Shaping a nanobody against a VapC family toxin

The surface this nanobody covers is a patch of helices and loops on a type II toxin-antitoxin VapC family toxin from Myxococcales, where hydrophobic side chains lie among acidic ones.

The target sequence is: MRLLLDTCALLWFVDDADQLSATARQQLADGDNEVFVSVASYWEIVIKYHKGRLELPCEPDEWFSAAVAEDALLDVEAPDITALHRLGSPGEHKDPFDRLLIATASRLDLAIVTSDVRFAPYGVKVVW

The starting nanobody is: QVQLQESGGGLVQAGGSLRLSCAGSGRTFSKLYMAWFRQAPGKEREFVSSINSRGSVIVYRDSVKGRFTIARDNAANAVYLQMNSLKPEDTAVYYCAAIHIMEGARYWGQGTQVTVSS

Here is the predicted structure of the unmutated complex.
Amino acid sequence: MRLLLDTCALLWFVDDADQLSATARQQLADGDNEVFVSVASYWEIVIKYHKGRLELPCEPDEWFSAAVAEDALLDVEAPDITALHRLGSPGEHKDPFDRLLIATASRLDLAIVTSDVRFAPYGVKVVW
Amino acid sequence: QVQLQESGGGLVQAGGSLRLSCAGSGRTFSKLYMAWFRQAPGKEREFVSSINSRGSVIVYRDSVKGRFTIARDNAANAVYLQMNSLKPEDTAVYYCAAIHIMEGARYWGQGTQVTVSS
């Protein structure tokens, strides 16, 4: 299965947090699955770090590079922002980072690992 | 609240080795992102190494990469820093830190002195 982490799922996965569901944990640990991460999540992390909403042990670029390398995460190239305006709002989800993740997952046929029930109305596959 | 206690510092000759330990108290230690920092006299505190709760994500400052190794033992509520091929520029007070990423919080230990003589 080809999986795309949302930003919270990424943070929970790297930190082995109990907030990951049993299903998400099993799917992310499955060696047959490819796990993707988007630059949209990196951008969101950088913003939150600078606002003091996140604490990281080192600079965000160093932290993100290590997480990608050590957990064998696949970096999604540039998201397809050209289709973003057509996405609509069936789940009433206004977060620009989440909308980029949804557009990316739709274009690349990825299932999104997220606890947010507002993703499913967009027609993307959700794992949780 | 997490309390952290460093140990294992001391005086060592250049080229020698030391192993620092950081003992944690509190039931959430195994879930904490842990790091080592150091502060030399007259300098700002600087990052040395970090390790996530699983031990799967490890970062090193470039100047210590290949010489220092961070490890953790969650059953013992401890994090270690093995320091090999020590240089006089490694002389500093070494601090253990616990990072609560999603809560935006950081907790420090008391520090342990490492002195490397030439």

Every structure and binding outcome here is a prediction from modeling, not a measurement. Numbering runs sequentially along each chain, without an antibody scheme. At the start, the binder's CDR1 and CDR2 reach the target's Phe13 to Asp18, while CDR3 lies along Glu55 to Pro57.

We begin with isoleucine 58 to lysine and isoleucine 101 to arginine. Against the starting design, this variant is predicted to bind far more weakly, and it has no reliable placement. The binder's Ile58 only grazes the target, but Ile101 rests on target Leu56 and forms a backbone hydrogen bond with Glu55. A charge may suit that greasy spot poorly, though the substitutions cannot be separated.

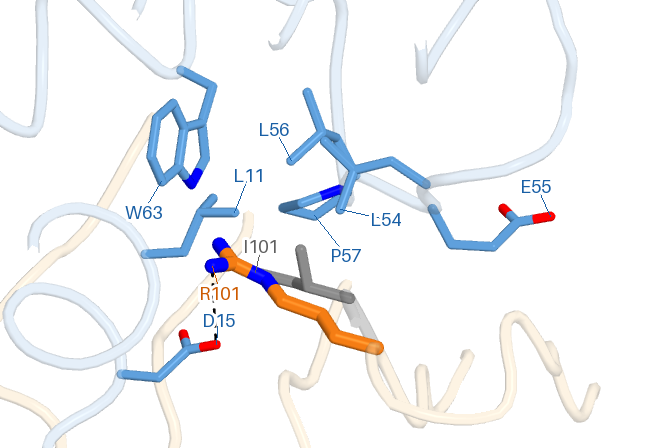
Isoleucine 101 to arginine near target Glu55, Leu56 and Trp63, with the old side chain gray, the new one orange and target residues blue. Here and below, any dashes link polar atoms that lie close in one sampled model; the description keeps to bonds found in a majority of the models.

The predicted effect of isoleucine 99 to serine, glycine 104 to arginine and arginine 106 to lysine is much weaker binding. No dependable complex emerges. Serine may lose the packing of the binder's Ile99 against target Glu55, Leu56 and Pro57, and arginine at 104 may crowd that same loop.

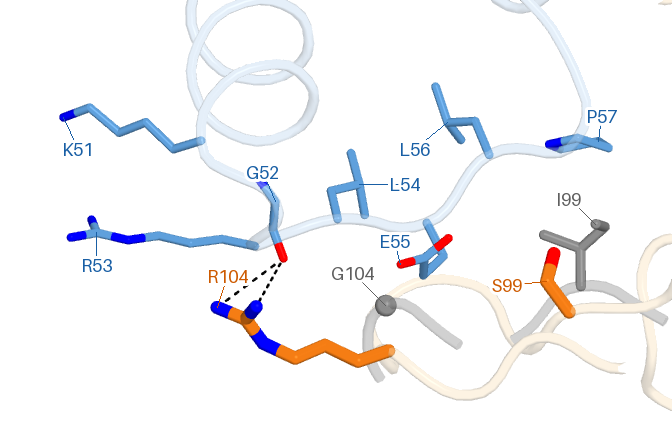
Glycine 104 to arginine and isoleucine 99 to serine along target Lys51 to Pro57.

On this prediction, tyrosine 33 to glutamine would strengthen binding. Like tyrosine, glutamine touches target Asp15 and Pro57 and hydrogen bonds to Trp63, but its amide also bonds to Asp15. The binder's Ile101 gains contact with Trp63 too. Either gain may help, and Gln33 is carried forward.

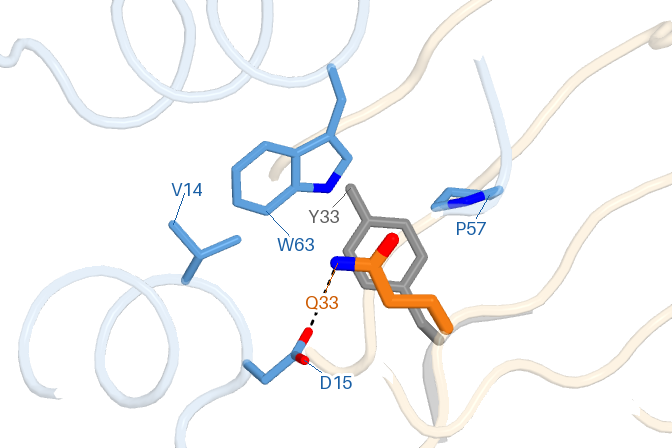
Tyrosine 33 to glutamine among target Asp15, Pro57 and Trp63.

With lysine 31 to arginine, the variant and the best design so far are predicted to bind about equally. The salt bridge moves from target Asp18 to Asp16, apparently an even trade, and lysine stays.

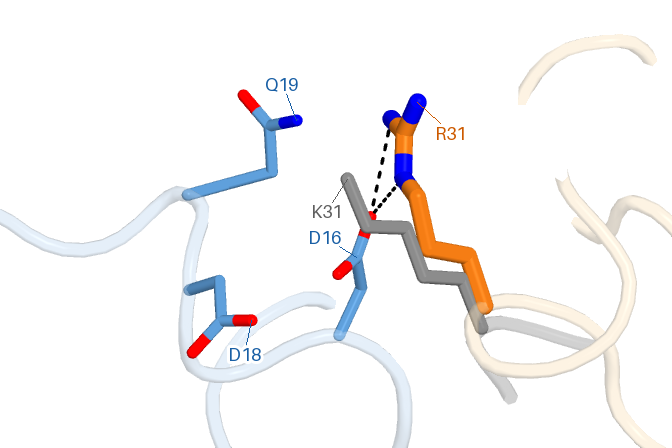
Lysine 31 to arginine beside target Asp16 and Asp18.

Isoleucine 58 to glycine, isoleucine 101 to lysine and arginine 106 to phenylalanine are together expected to weaken binding greatly. The model finds no convincing fit. A charge again replaces the binder's Ile101, and phenylalanine cannot reproduce Arg106's salt bridge to target Glu55, so there are several suspects.

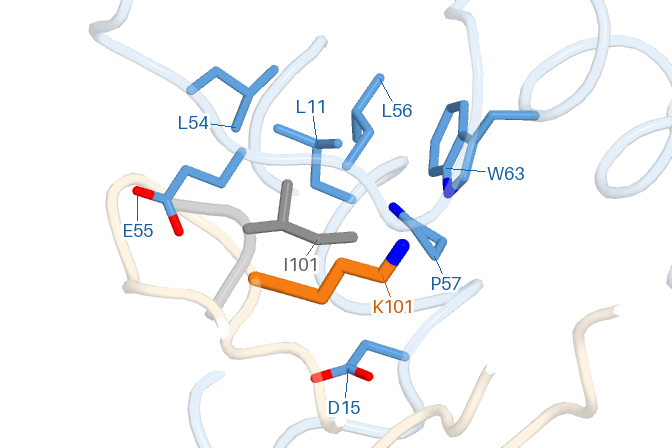
Isoleucine 101 to lysine near target Leu11, Leu56 and Trp63.

As modeled, lysine 31 to arginine with serine 53 to glycine would make little difference. Arginine keeps the bridge to target Asp18 and touches Ala17, while glycine gives up serine's hydrogen bond to the backbone of Asp15. Neither is kept.

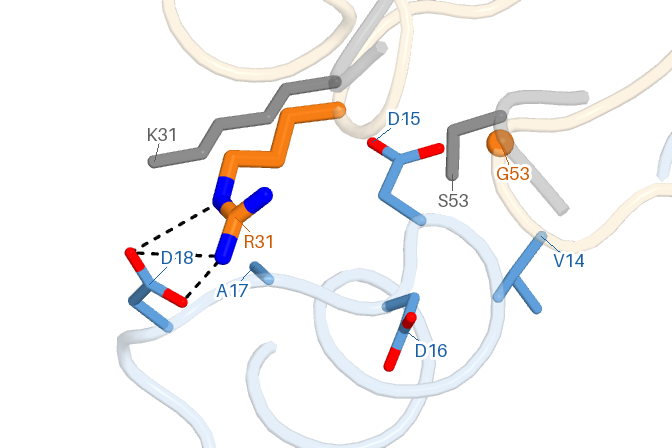
Lysine 31 to arginine and serine 53 to glycine along target Val14 to Asp18.

Now take isoleucine 101 to arginine with alanine 105 to lysine: predicted binding falls far below the best design so far, with no trustworthy arrangement. The binder's Ala105 merely brushes target Glu55, whereas Ile101 nestles against Leu56 and Trp63. The charge at 101 is the recurring suspect, although it never appears alone.

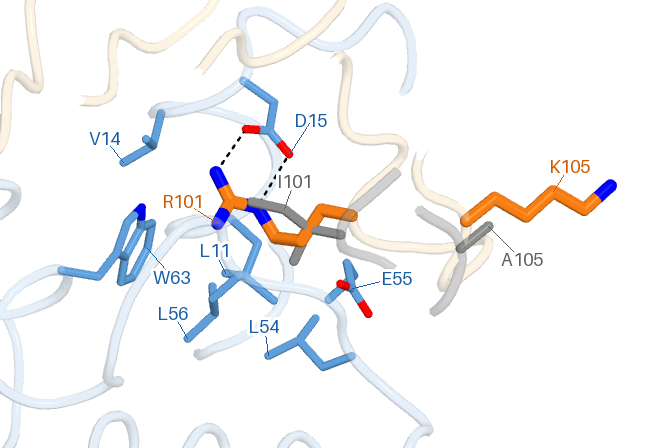
Isoleucine 101 to arginine and alanine 105 to lysine near target Glu55, Leu56 and Trp63.

The computed effect of serine 53 to glycine alone is neither stronger nor weaker binding. Serine's bond to target Asp15 goes, and the binder's Gln33 loses its packing on Asp15 and its bond to Trp63. Those contacts seem dispensable here, but serine remains.

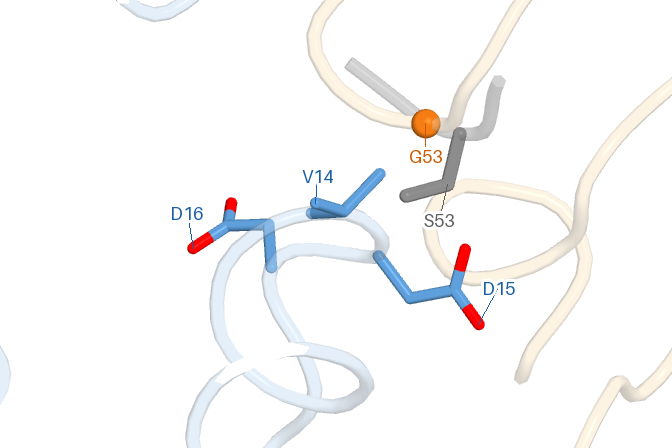
Serine 53 to glycine beside target Val14, Asp15 and Asp16.

On this prediction, glycine 104 to tryptophan would make binding much weaker. Where glycine only skims the surface, the large ring presses on target Gly52, Arg53 and Leu54, and the binder's Arg106 loses its packing against Glu55. Despite the added contact, the bulk may disturb how CDR3 sits.

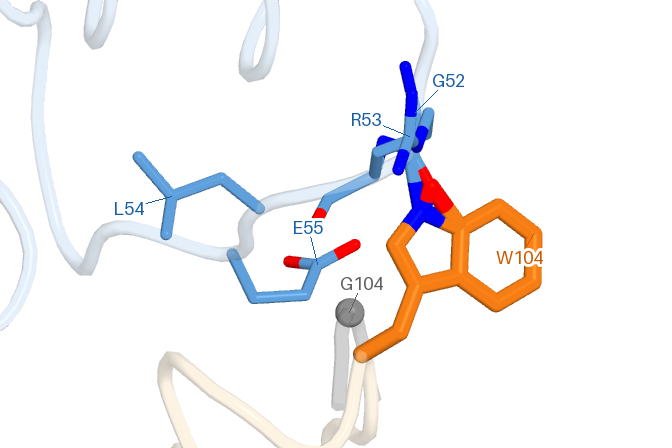
Glycine 104 to tryptophan against target Gly52 to Glu55.

Next come arginine 54 to proline, serine 56 to threonine and valine 57 to leucine, and the variant is predicted to bind more tightly than the best design so far. Proline lies against target Asp15 and Asp16, giving up arginine's salt bridge to Asp71 and hydrogen bond to the Phe13 backbone. Threonine stays peripheral, leucine covers Ala66 and Ala67 as valine did, and the binder's Ser53 gains a backbone bond to Asp15. Proline may steady CDR2 and leucine may fill space better, but neither is tested alone. All three go forward.

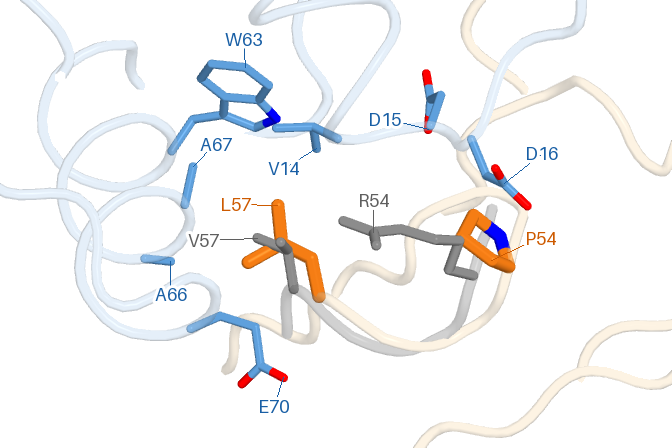
Valine 57 to leucine and arginine 54 to proline near target Asp15, Asp16, Ala66 and Ala67.

The expected effect of serine 50 to leucine, proline 54 to arginine and leucine 57 to asparagine is far weaker binding, and the placement becomes uncertain. Arginine was workable at 54 earlier, so suspicion falls more on leucine crowding target Pro57, or on polar asparagine facing the hydrophobic Ala66 and Ala67.

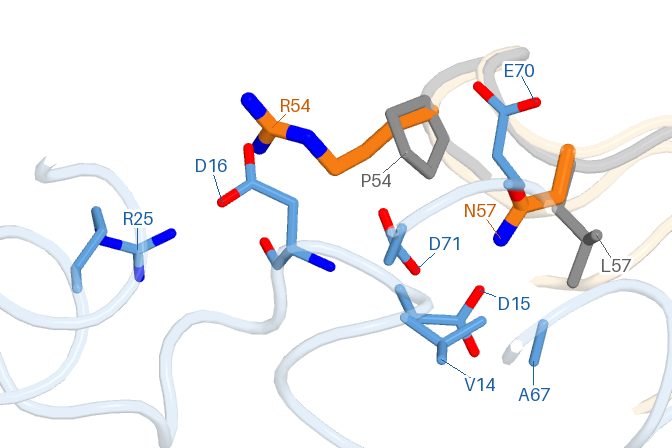
Leucine 57 to asparagine and proline 54 to arginine, laid onto the earlier design's pose near target Asp15, Asp16 and Ala67.

By this calculation, glutamine 33 to methionine, histidine 100 to leucine and alanine 105 to leucine would leave predicted binding much as it is. Methionine replaces hydrogen bonds with packing across target Asp15, Pro57 and Trp63, perhaps a fair exchange. Both leucines hardly reach Glu55. None is retained.

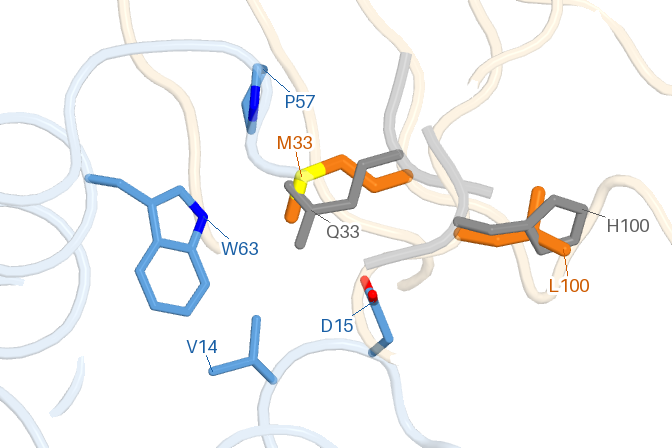
Glutamine 33 to methionine and histidine 100 to leucine, with target Asp15, Pro57 and Trp63.

Returning glutamine 33 to tyrosine gives a variant predicted to roughly match the best design so far. Tyrosine loses the bond to target Asp15 but both packs against Trp63 and bonds to it. Glutamine stays, though its earlier advantage seems to depend on the surrounding CDR2 residues.

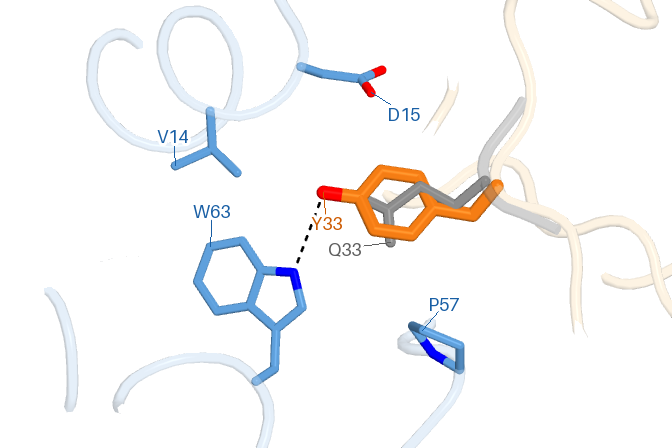
Glutamine 33 to tyrosine among target Asp15, Pro57 and Trp63.

The predicted effect of asparagine 52 to serine with isoleucine 99 to leucine is weaker binding. The shorter serine loses asparagine's hydrogen bond to the backbone of target Val14, while leucine keeps isoleucine's partners, Glu55 to Pro57. The lost bond is the more visible explanation, but leucine's different shape could also matter.

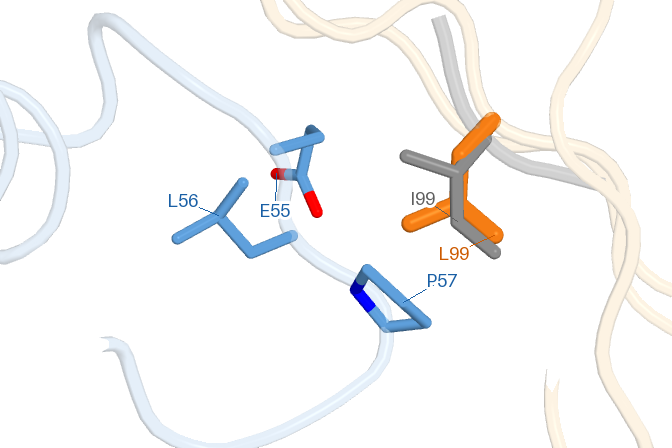
Isoleucine 99 to leucine against target Glu55, Leu56 and Pro57.

On this prediction, arginine 106 to lysine would make no real difference. Lysine preserves the salt bridge and packing with target Glu55 but loses the bond to the Leu56 backbone, suggesting that the charge matters more than that bond. Arginine stays.

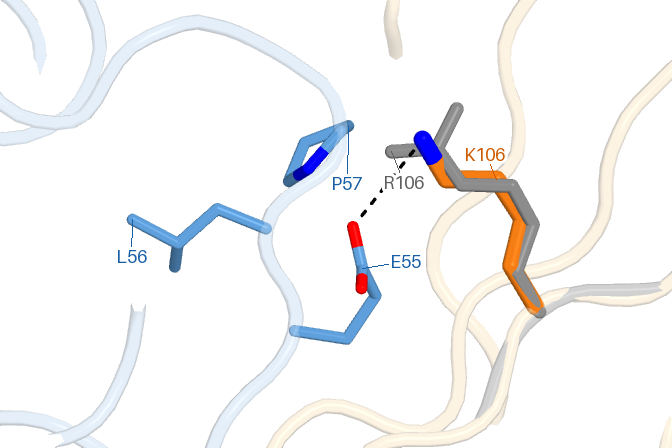
Arginine 106 to lysine beside target Glu55 and Leu56.

With alanine 35 to phenylalanine, glycine 104 to phenylalanine and arginine 106 to histidine, the variant is predicted to bind far more weakly than the best design so far. It has no credible docked position. Large rings replace small residues near target Pro57 and Gly52 to Glu55, and mostly neutral histidine is a poor partner for Glu55. Any of these could be responsible.

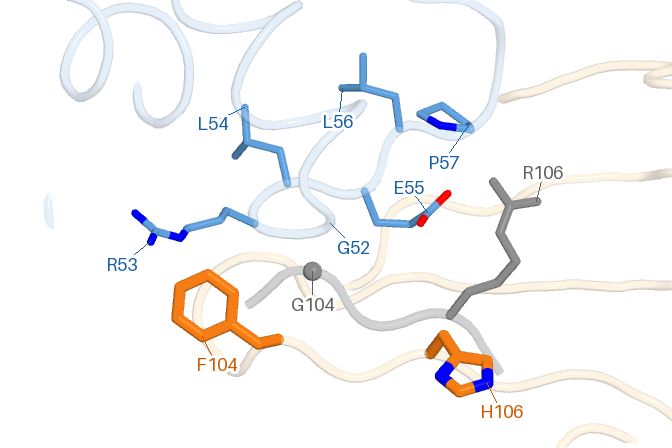
Glycine 104 to phenylalanine and arginine 106 to histidine, laid onto the earlier design's pose along target Gly52 to Pro57.

Leucine 32 to methionine with threonine 56 to tyrosine is expected to strengthen binding. Position 32 has no lasting target contact either way, and tyrosine only brushes target Phe13, Val14 and Glu70, so direct contacts explain little. The benefit may be indirect, since the binder's Lys31 gains a salt bridge to target Asp16 and a hydrogen bond to its backbone. Both substitutions are carried forward.

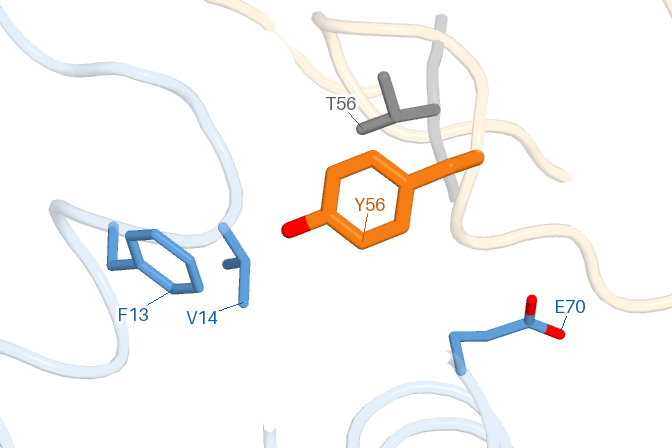
Threonine 56 to tyrosine near target Phe13, Val14 and Glu70.

As modeled, threonine 28 to tyrosine, lysine 31 to arginine and serine 53 to glycine would leave binding about the same. Tyrosine scarcely reaches target Asp18, arginine bridges Asp18 but not Asp16, and glycine retains the backbone bond to Asp15. This edge appears tolerant, and none is adopted.

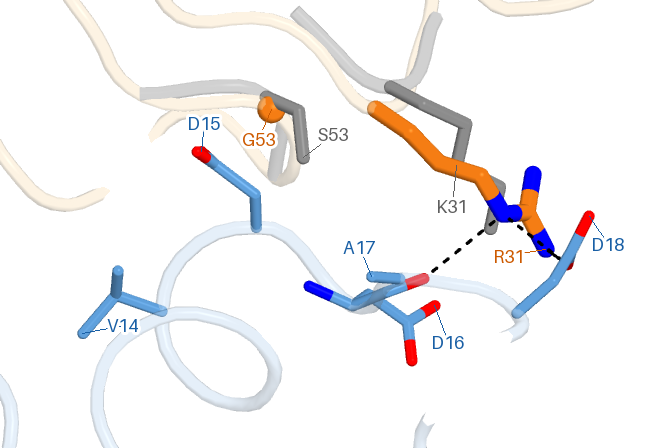
Lysine 31 to arginine and serine 53 to glycine beside target Asp15, Asp16 and Asp18.

The best design overall carries Met32, Gln33, Pro54, Tyr56 and Leu57. It is predicted to bind far more strongly than the start, with a confidently modeled interface.

Its sequence is: QVQLQESGGGLVQAGGSLRLSCAGSGRTFSKMQMAWFRQAPGKEREFVSSINSPGYLIVYRDSVKGRFTIARDNAANAVYLQMNSLKPEDTAVYYCAAIHIMEGARYWGQGTQVTVSS

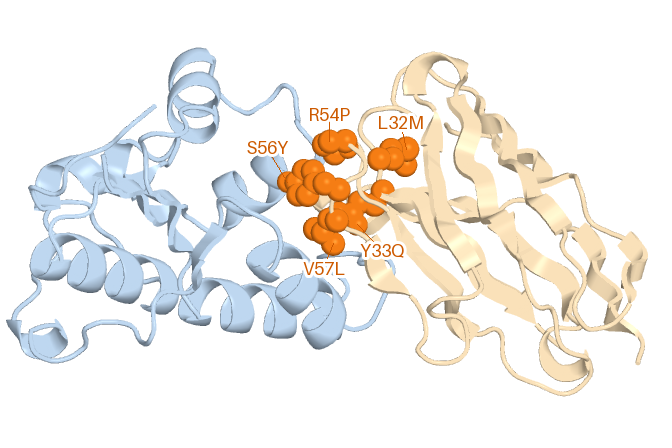
The whole final complex, with the target pale blue, the binder pale orange and side chains that differ from the start as orange spheres.

So what does this target want? The predictions favor a hydrophobic center. The binder's Ile99 and Ile101 lie along target Glu55 and Leu56, with Ile101 reaching Trp63, while Leu57 covers Val14, Trp63, Ala66 and Ala67. Binder Phe47 and Val59 against target Cys58, and Met102 against Cys8, Leu11 and Trp12, extend that surface, though they are never varied.

Around this center, they favor lysine or arginine at binder position 31 for target Asp16 and Asp18, and at 106 for Glu55. Binder Asn52 appears worth keeping for its bond to the Val14 backbone. Position 33 accepts glutamine, tyrosine or methionine in the later background, 53 accepts serine or glycine, and Pro54, Tyr56 and Met32 are favored as parts of their combinations.

The clearest thing to avoid is bulk at binder position 104. With less certainty, because these substitutions come in groups, the predictions also disfavor a charge at 101, polar residues at 57 or 99, large side chains at 35 or 50, and loss of the positive charge at 106.